Student: The target is the Rad60/SUMO-like domain-containing protein from Aureobasidium pullulans.

Target sequence: MTSYATDPEMLEPTITVMLMVEKPISGYERLEIKMRRNSSFGKLASLLRTKFDYAAKHVLQTGDLDEWKIIFDTDTPASLKLEDRAQLRFVRSDIEPLDASKIL

Starting binder: NSVRIDLRTNRRGRPMTKRETIRRLRREERRLLRAARTRKARRAIREAFDILIEMVRQAENDDLGLIIWLFFDDEGDFIAIIARQ

The two are predicted to dock like this:
């Protein structure tokens, strides 16, 4: 008899992130997003740009207060070691997002 | 490849209770399962709705007022649930 998914870590394959989407004039649209820990942020960003017409040049960032770091397309919640309910923002950037693999 | 589910009001224009919300979600799940073409897609649908229903059960309010988007990739696998009030 095979038993899989009995490990507590395998029972927690998803994470909730709290996203602020910068609106065109001012303010933020606040979203609660549940996604797999191994799901690509590139896929999420692409979906958000489809749903929010004004967000074509927005980039995902993670952080708090005054310290925000760009999230690249190949990042996942697991690779960034995000904790549940991590704060994200999806904001306009004067600089296009850089793929971390291209920098290294 | 998104599915939009509007849970803000019932057919009489009143806020949905948790029980009404869960019943509606089970109906939507059945509809999507009937349309799914692969075992992988059906598994992803069941996973997404199990997660969503648990979110509803854990909510502190009966009046949730949610718009839900479910996102699946081109292979039918689950990407994300986005909830907005």
């Amino acid at each position: 008899m095979t038993s899989y998914a009995t490990d507590p870590e395998m029972l927690e394959p998803t994470i909730t992130v709290m996203l602020m989407v910068e609106k065109p004039i001012s303010g933020y649209e606040r979203l609660e997003i549940k996604m797999r820990r191994n799901s690509s942020f590139g896929k999420l960003a692409s979906l958000l740009r489809t749903k929010f017409d004004y967000a074509a040049k927005h980039v995902l960032q993670t952080g708090d207060l005054d310290e925000w770091k760009i999230i690249f397309d190949t990042d996942t919640p697991a690779s960034l070691k995000l904790e549940d309910r991590a704060q994200l923002r999806f904001v306009r950037s004067d600089i296009e997002p850089l793929d971390a693999s291209k920098i290294l | 490849n998104s599915v939009r589910i509007d849970l803000r009001t019932n057919r009489r224009g009143r806020p949905m209770t948790k029980r009404e919300t869960i019943r509606r979600l089970r109906r939507e799940e059945r509809r999507l399962l009937r349309a799914a073409r692969t075992r992988k897609a059906r598994r992803a649908i069941r996973e997404a709705f199990d997660i969503l229903i648990e979110m509803v059960r854990q909510a502190e309010n009966d009046d949730l007022g949610l718009i839900i988007w479910l996102f699946f990739d081109d292979e039918g696998d689950f990407i994300a649930i986005i909830a907005r009030q």

Tutor: All the structures and binding outcomes here are computed predictions, with no assay behind them.

Student: What does arginine in place of Glu47, in the binder's second helix, do?

Tutor: It comes out far behind the starting design in the prediction. Glu47 forms a salt bridge with target Arg36, and the variant has no reliable placement on the target. Replacing that attraction with two positive charges probably causes repulsion.

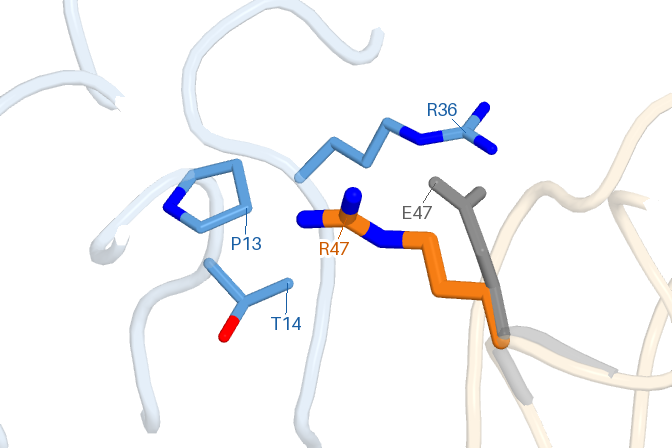
Arginine (orange) in place of Glu47 (gray), overlaid on the earlier pose, with target Pro13, Thr14 and Arg36 (blue). Each close-up shows one of several predicted models, with close polar atoms joined by dashes; the text follows the consensus of the predictions, so the two can differ.

Student: What about tyrosine in place of Asp77, lysine in place of Phe78 and glutamine in place of Ile81, along the binder's third strand?

Tutor: That is a much poorer predicted binder, with no settled pose. Originally Asp77 pairs with target Arg36, Phe78 rests against that arginine, and Ile81 shares a backbone hydrogen bond with target Lys34. Lysine may suit this positive patch badly, though the three effects cannot be separated.

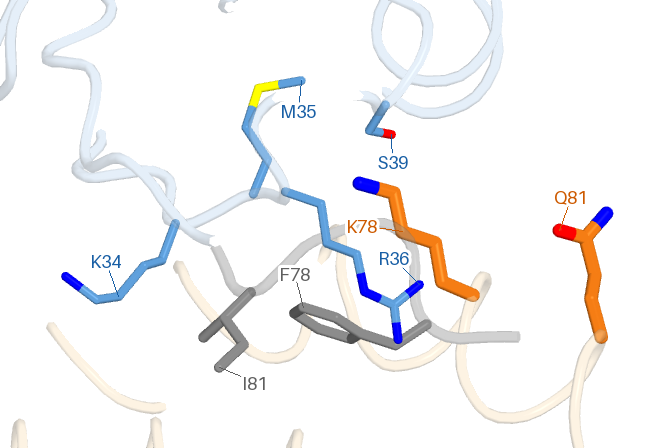
Lysine in place of Phe78 and glutamine in place of Ile81, overlaid on the earlier pose, with target Lys34, Met35, Arg36 and Ser39.

Student: And aspartate in place of Glu47, valine in place of Ile51 and threonine in place of Ile82?

Tutor: The prediction puts this far behind and cannot dock it with confidence. Aspartate may fall short of target Arg36, valine offers less bulk where Ile51 meets target Thr14 and Lys34, and threonine brings polarity where Ile82 meets target Leu31 and Ile33. Any of these could contribute.

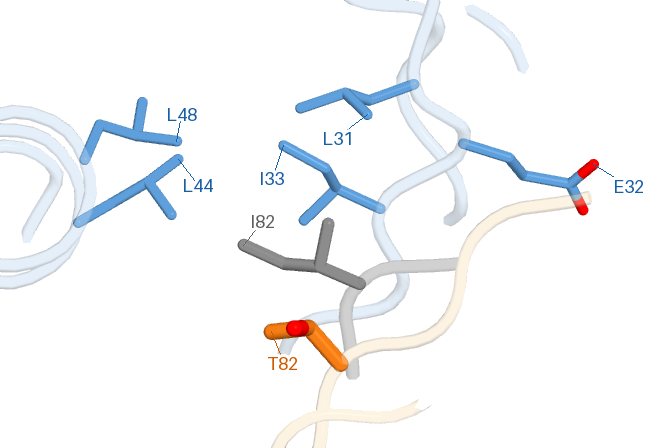
Threonine in place of Ile82, overlaid on the earlier pose, with target Leu31, Glu32 and Ile33.

Student: How does isoleucine in place of Ala83, on the third strand, fare?

Tutor: It comes out far ahead in the prediction and becomes the best design so far. The backbone hydrogen bond to target Glu32 remains, while the larger side chain now lies against target Glu32 and Lys34. Binder Ile81 also gains contact with that lysine, although binder Asp73 loses its salt bridge to target Lys43. Added packing and isoleucine's preference for strands plausibly help in this pose.

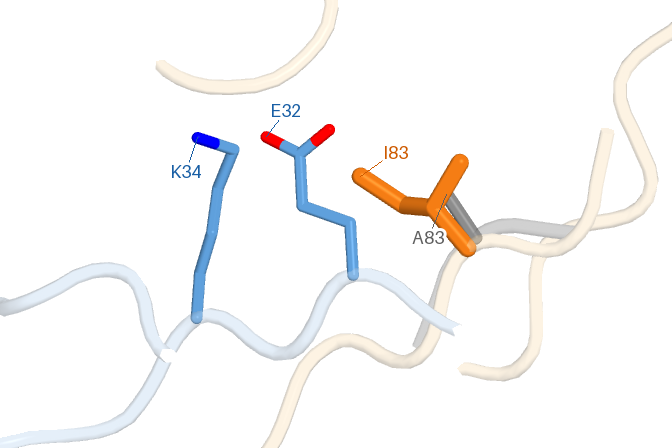
Isoleucine in place of Ala83, with target Glu32 and Lys34.

Student: What comes of arginine in place of the binder's Glu29 and glutamate in place of its Gln58?

Tutor: They come out about level in the prediction and are not kept. These positions, in the first and second helices, make no lasting target contact before or after.

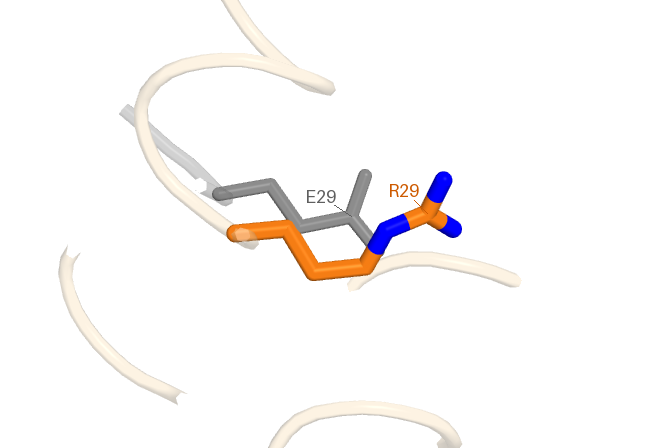
Arginine in place of binder Glu29, with no target residue near enough to draw.

Student: Suppose we have methionine in place of Glu47 and aspartate in place of Phe78?

Tutor: The result is a far poorer predicted binder, lacking a dependable pose. Target Arg36 loses both the charge of Glu47 and the ring of Phe78, and either loss might be responsible.

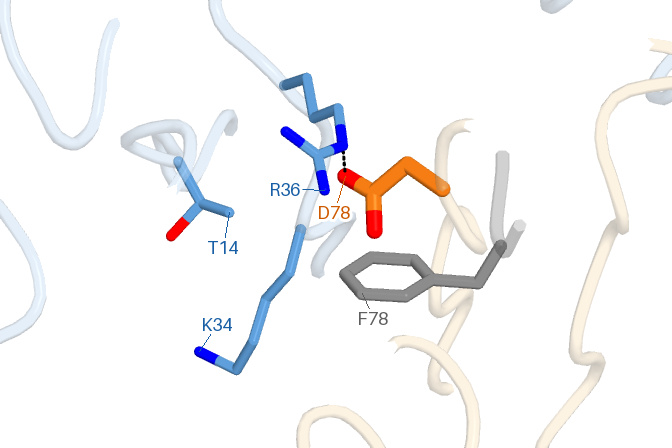
Aspartate in place of Phe78, with target Thr14, Lys34 and Arg36.

Student: This round has asparagine in place of Arg12 and tyrosine in place of Asp77. What happens?

Tutor: The pair comes out ahead in the prediction and joins Ile83 in the best design so far. Binder loop position 12 has no persistent contact either way. Tyr77 trades the salt bridge for packing against target Arg36, Asn38 and Ser39, plus a hydrogen bond to Asn38, making it the likelier contributor, though it is not isolated.

The binder also shifts. Its Gly76 backbone now bonds to target Arg36, and its Ala80 takes over from Ile81 in pairing with the backbone of target Lys34.

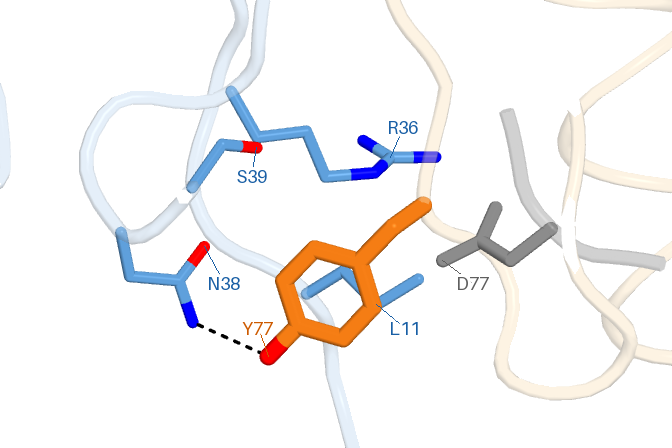
Tyrosine in place of Asp77, with target Leu11, Arg36, Asn38 and Ser39.

Student: What about leucine in place of Arg84 and alanine in place of Gln85, at the binder's tail?

Tutor: They fall far behind the best design so far in the prediction, with no convincing placement. In the shifted pose Arg84 forms a salt bridge with target Glu32, whereas Gln85 has no stable partner. The missing charge is therefore the likelier cause.

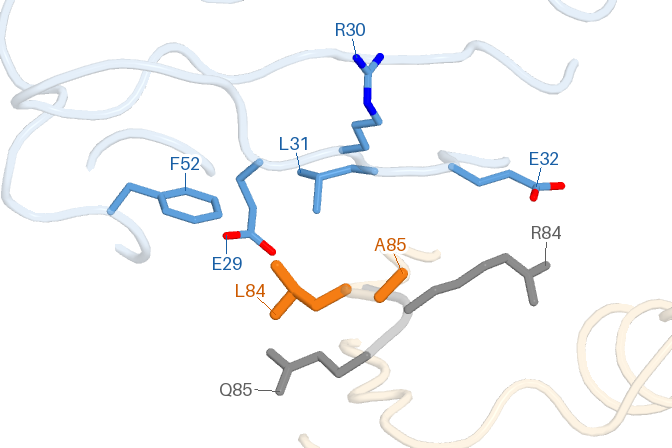
Leucine in place of Arg84 and alanine in place of Gln85, with target Glu29, Arg30, Leu31 and Glu32.

Student: And glutamine in place of Ile81 by itself?

Tutor: It makes a much poorer predicted binder. Ile81 nestles against target Ile33 and Leu44. Gln81 instead makes a backbone bond with target Glu32, as the binder moves and loses hydrogen bonds to target Arg36 and Asn38. A polar amide seems ill suited to that hydrophobic patch.

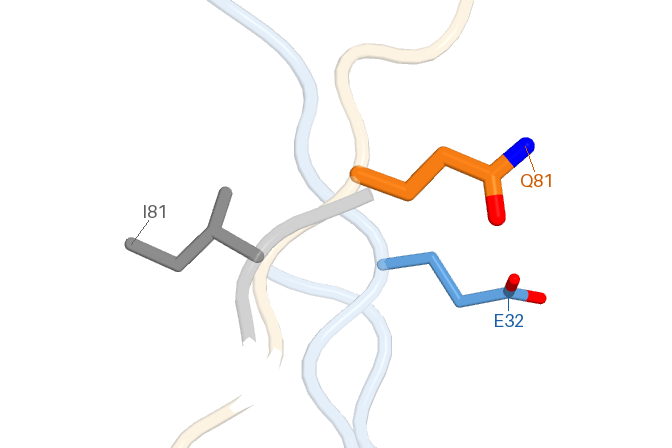
Glutamine in place of Ile81, with the old binder overlaid on the new pose, beside target Glu32.

Student: How about valine in place of Gly76, histidine in place of Ile82 and valine in place of Gln85?

Tutor: This combination lands far behind in the prediction. The pose changes, and Val76 only grazes target Lys43, lacking glycine's backbone bond to target Arg36. Ile82 pairs with the backbone of target Glu32 and leans on Glu32 and Lys34, whereas His82 meets target Glu29 and Leu31. Position 85 stays unengaged, so either strand substitution may be upsetting the alignment.

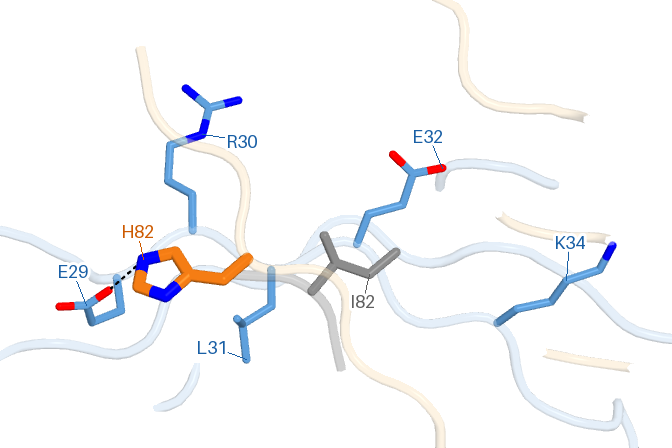
Histidine in place of Ile82, with target Glu29, Leu31, Glu32 and Lys34.

Student: What follows from leucine in place of Ala44, leucine in place of Phe71 and asparagine in place of Tyr77?

Tutor: A far poorer predicted binder. Leu44, in the second helix, presses more fully on target Arg36, and Leu71, in the second strand, retains contact with target Leu47. But Asn77 keeps none of tyrosine's contacts, and the shifted binder's Ile79 leaves target Leu44 and Leu47. Losing the tyrosine ring may matter, but the substitutions come together.

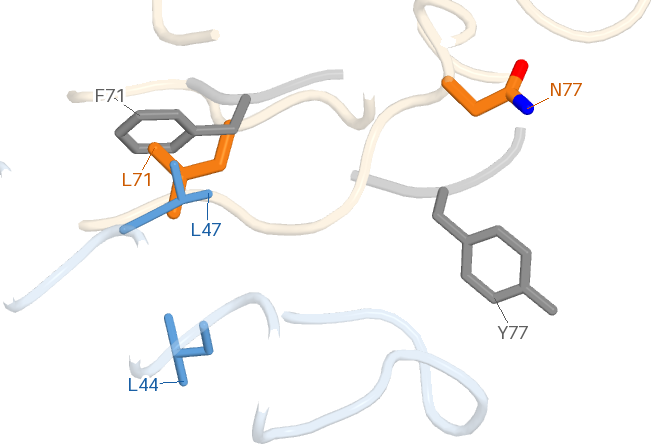
Asparagine in place of Tyr77 and leucine in place of Phe71, with the old binder overlaid on the new pose, beside target Leu44 and Leu47.

Student: What does aspartate in place of Glu75, in a binder loop, do?

Tutor: It comes out far behind in the prediction. Glu75 merely brushes target Leu11, and the shorter aspartate has no regular contact. So small a difference does not explain the drop.

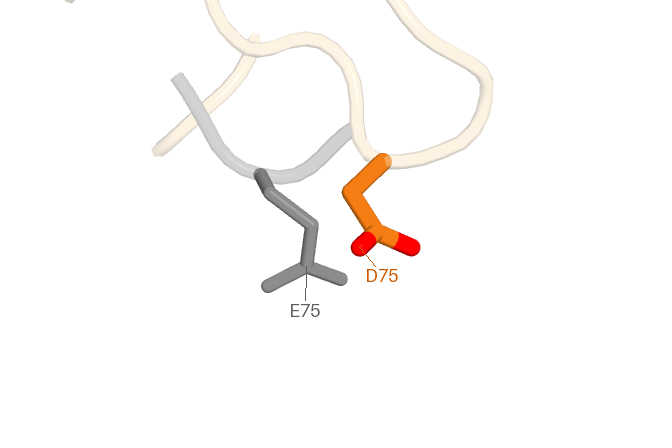
Aspartate in place of Glu75, with the old binder overlaid on the new pose and no target residue near enough to draw.

Student: And histidine in place of Ala80, on the third strand?

Tutor: That is a much poorer predicted binder. His80 keeps the backbone bond with target Lys34 and adds packing there, but binder Tyr77 loses contact with target Arg36, and binder Ile79 with target Lys43. The bulkier ring may unseat its neighbors.

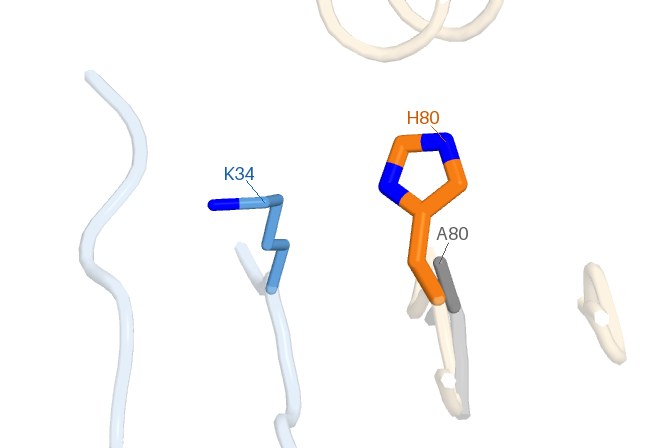
Histidine in place of Ala80, with target Lys34.

Student: How does a round with tyrosine in place of Gly76 and aspartate in place of Phe78 go?

Tutor: It ends far behind in the prediction, with no trustworthy pose. Tyrosine may restrict the backbone where Gly76 bonds to target Arg36, while aspartate removes the ring lying against target Thr14 and Arg36. Neither can be blamed alone.

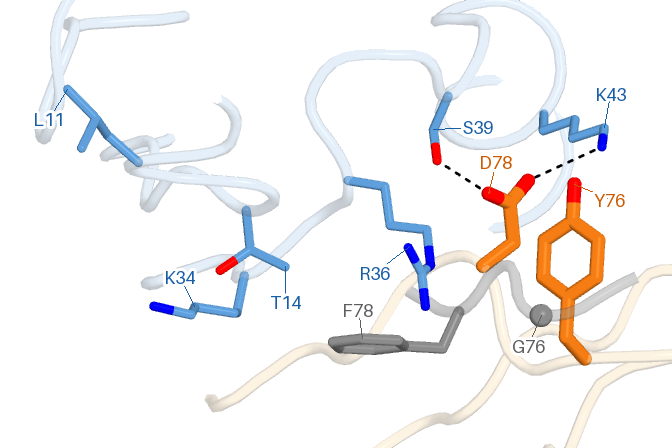
Aspartate in place of Phe78 and tyrosine in place of Gly76, with target Thr14, Arg36, Ser39 and Lys43.

Student: What about alanine in place of Ile51 and leucine in place of Ile83?

Tutor: Together they give a poorer predicted binder. Ala51 scarcely reaches target Thr14 and Lys34, which isoleucine covers, while position 83 rests on target Leu31 either way. Binder Tyr77 also leaves target Arg36 and Asn38 for Lys43. Lost bulk on the helix is a plausible cause.

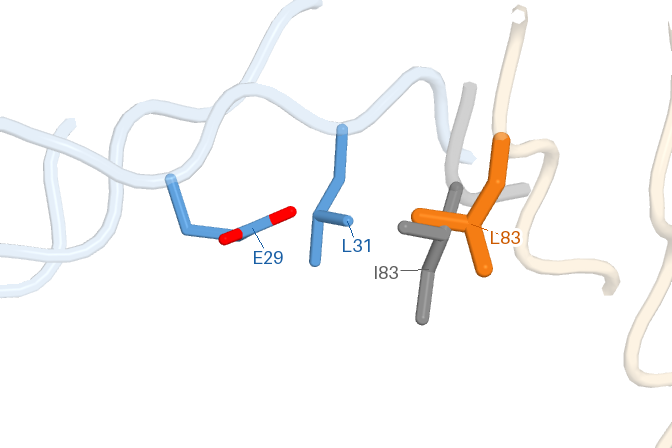
Leucine in place of Ile83, with target Glu29 and Leu31.

Student: And methionine in place of Lys40, tyrosine in place of Phe72 and alanine in place of Ile83?

Tutor: These come out ahead in the prediction and are kept. In the second helix, Lys40 only skims target Glu9, whereas Met40 settles against the hydrophobic target Leu11. Position 72, in the second strand, has no sustained contact either way. Ala83 hardly reaches target Arg30 and Leu31, and binder Phe78 loses its packing with target Arg36.

Methionine may supply the gain, though it is not isolated. Ile83 may have become dispensable once the earlier shift took it away from target Glu32 and Lys34.

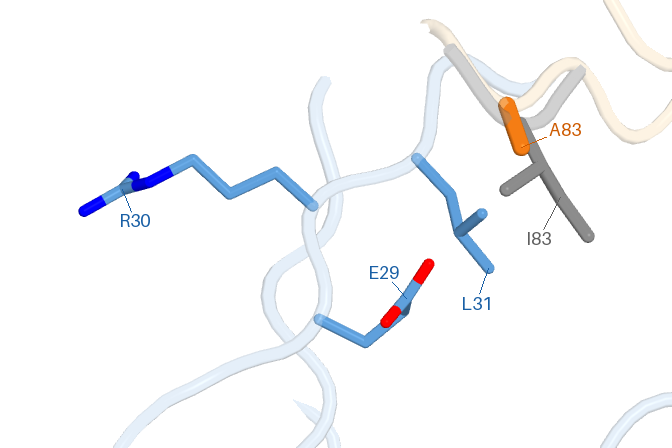
Alanine in place of Ile83, with target Glu29, Arg30 and Leu31.

Student: Which design is best overall?

Tutor: That one, a far better predicted binder than the start, with a confidently modelled interface. It carries Asn12, Met40, Tyr72 and Tyr77, with position 83 back to alanine.

Final binder: NSVRIDLRTNRNGRPMTKRETIRRLRREERRLLRAARTRMARRAIREAFDILIEMVRQAENDDLGLIIWLFYDDEGYFIAIIARQ

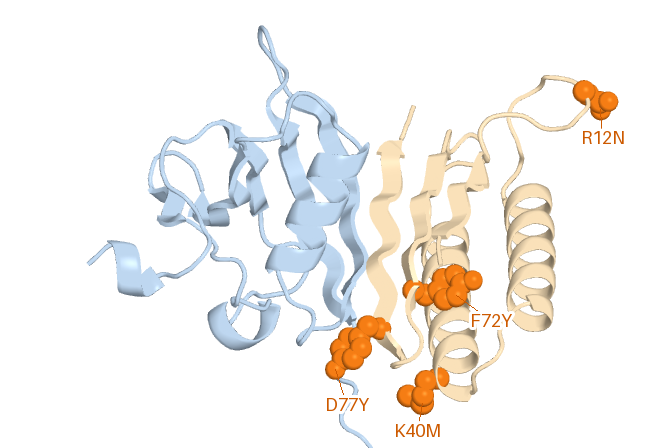
The final complex, with the target pale blue, the binder pale orange and side chains that differ from the start as orange spheres.

Student: So what does this target want from a binder?

Tutor: The predictions favor a strand that pairs with the target's backbone, with binder Ala80 opposite Lys34 and binder Ile82 opposite Glu32. Hydrophobic side chains surround this pairing. Binder Ile79 and Ile81 cover target Leu31, Ile33, Leu44 and Leu47, while the binder's aromatic Trp69 and Phe71 meet target Lys51. From the helix, Ile51 and Met55 rest on target Lys34, and Met40 reaches target Leu11.

They also favor complementary charges, with binder Glu47 facing target Arg36 and binder Arg84 facing target Glu32, and rings at binder positions 77 and 78, beside target Asn38 and Thr14. They disfavor a positive charge at binder position 47, histidine's bulk at 80, polar glutamine at 81 and, for unclear reasons, aspartate at 75. Less directly, combined substitutions argue for keeping Gly76 small, Ile51 bulky, Ile82 hydrophobic and Phe78 uncharged.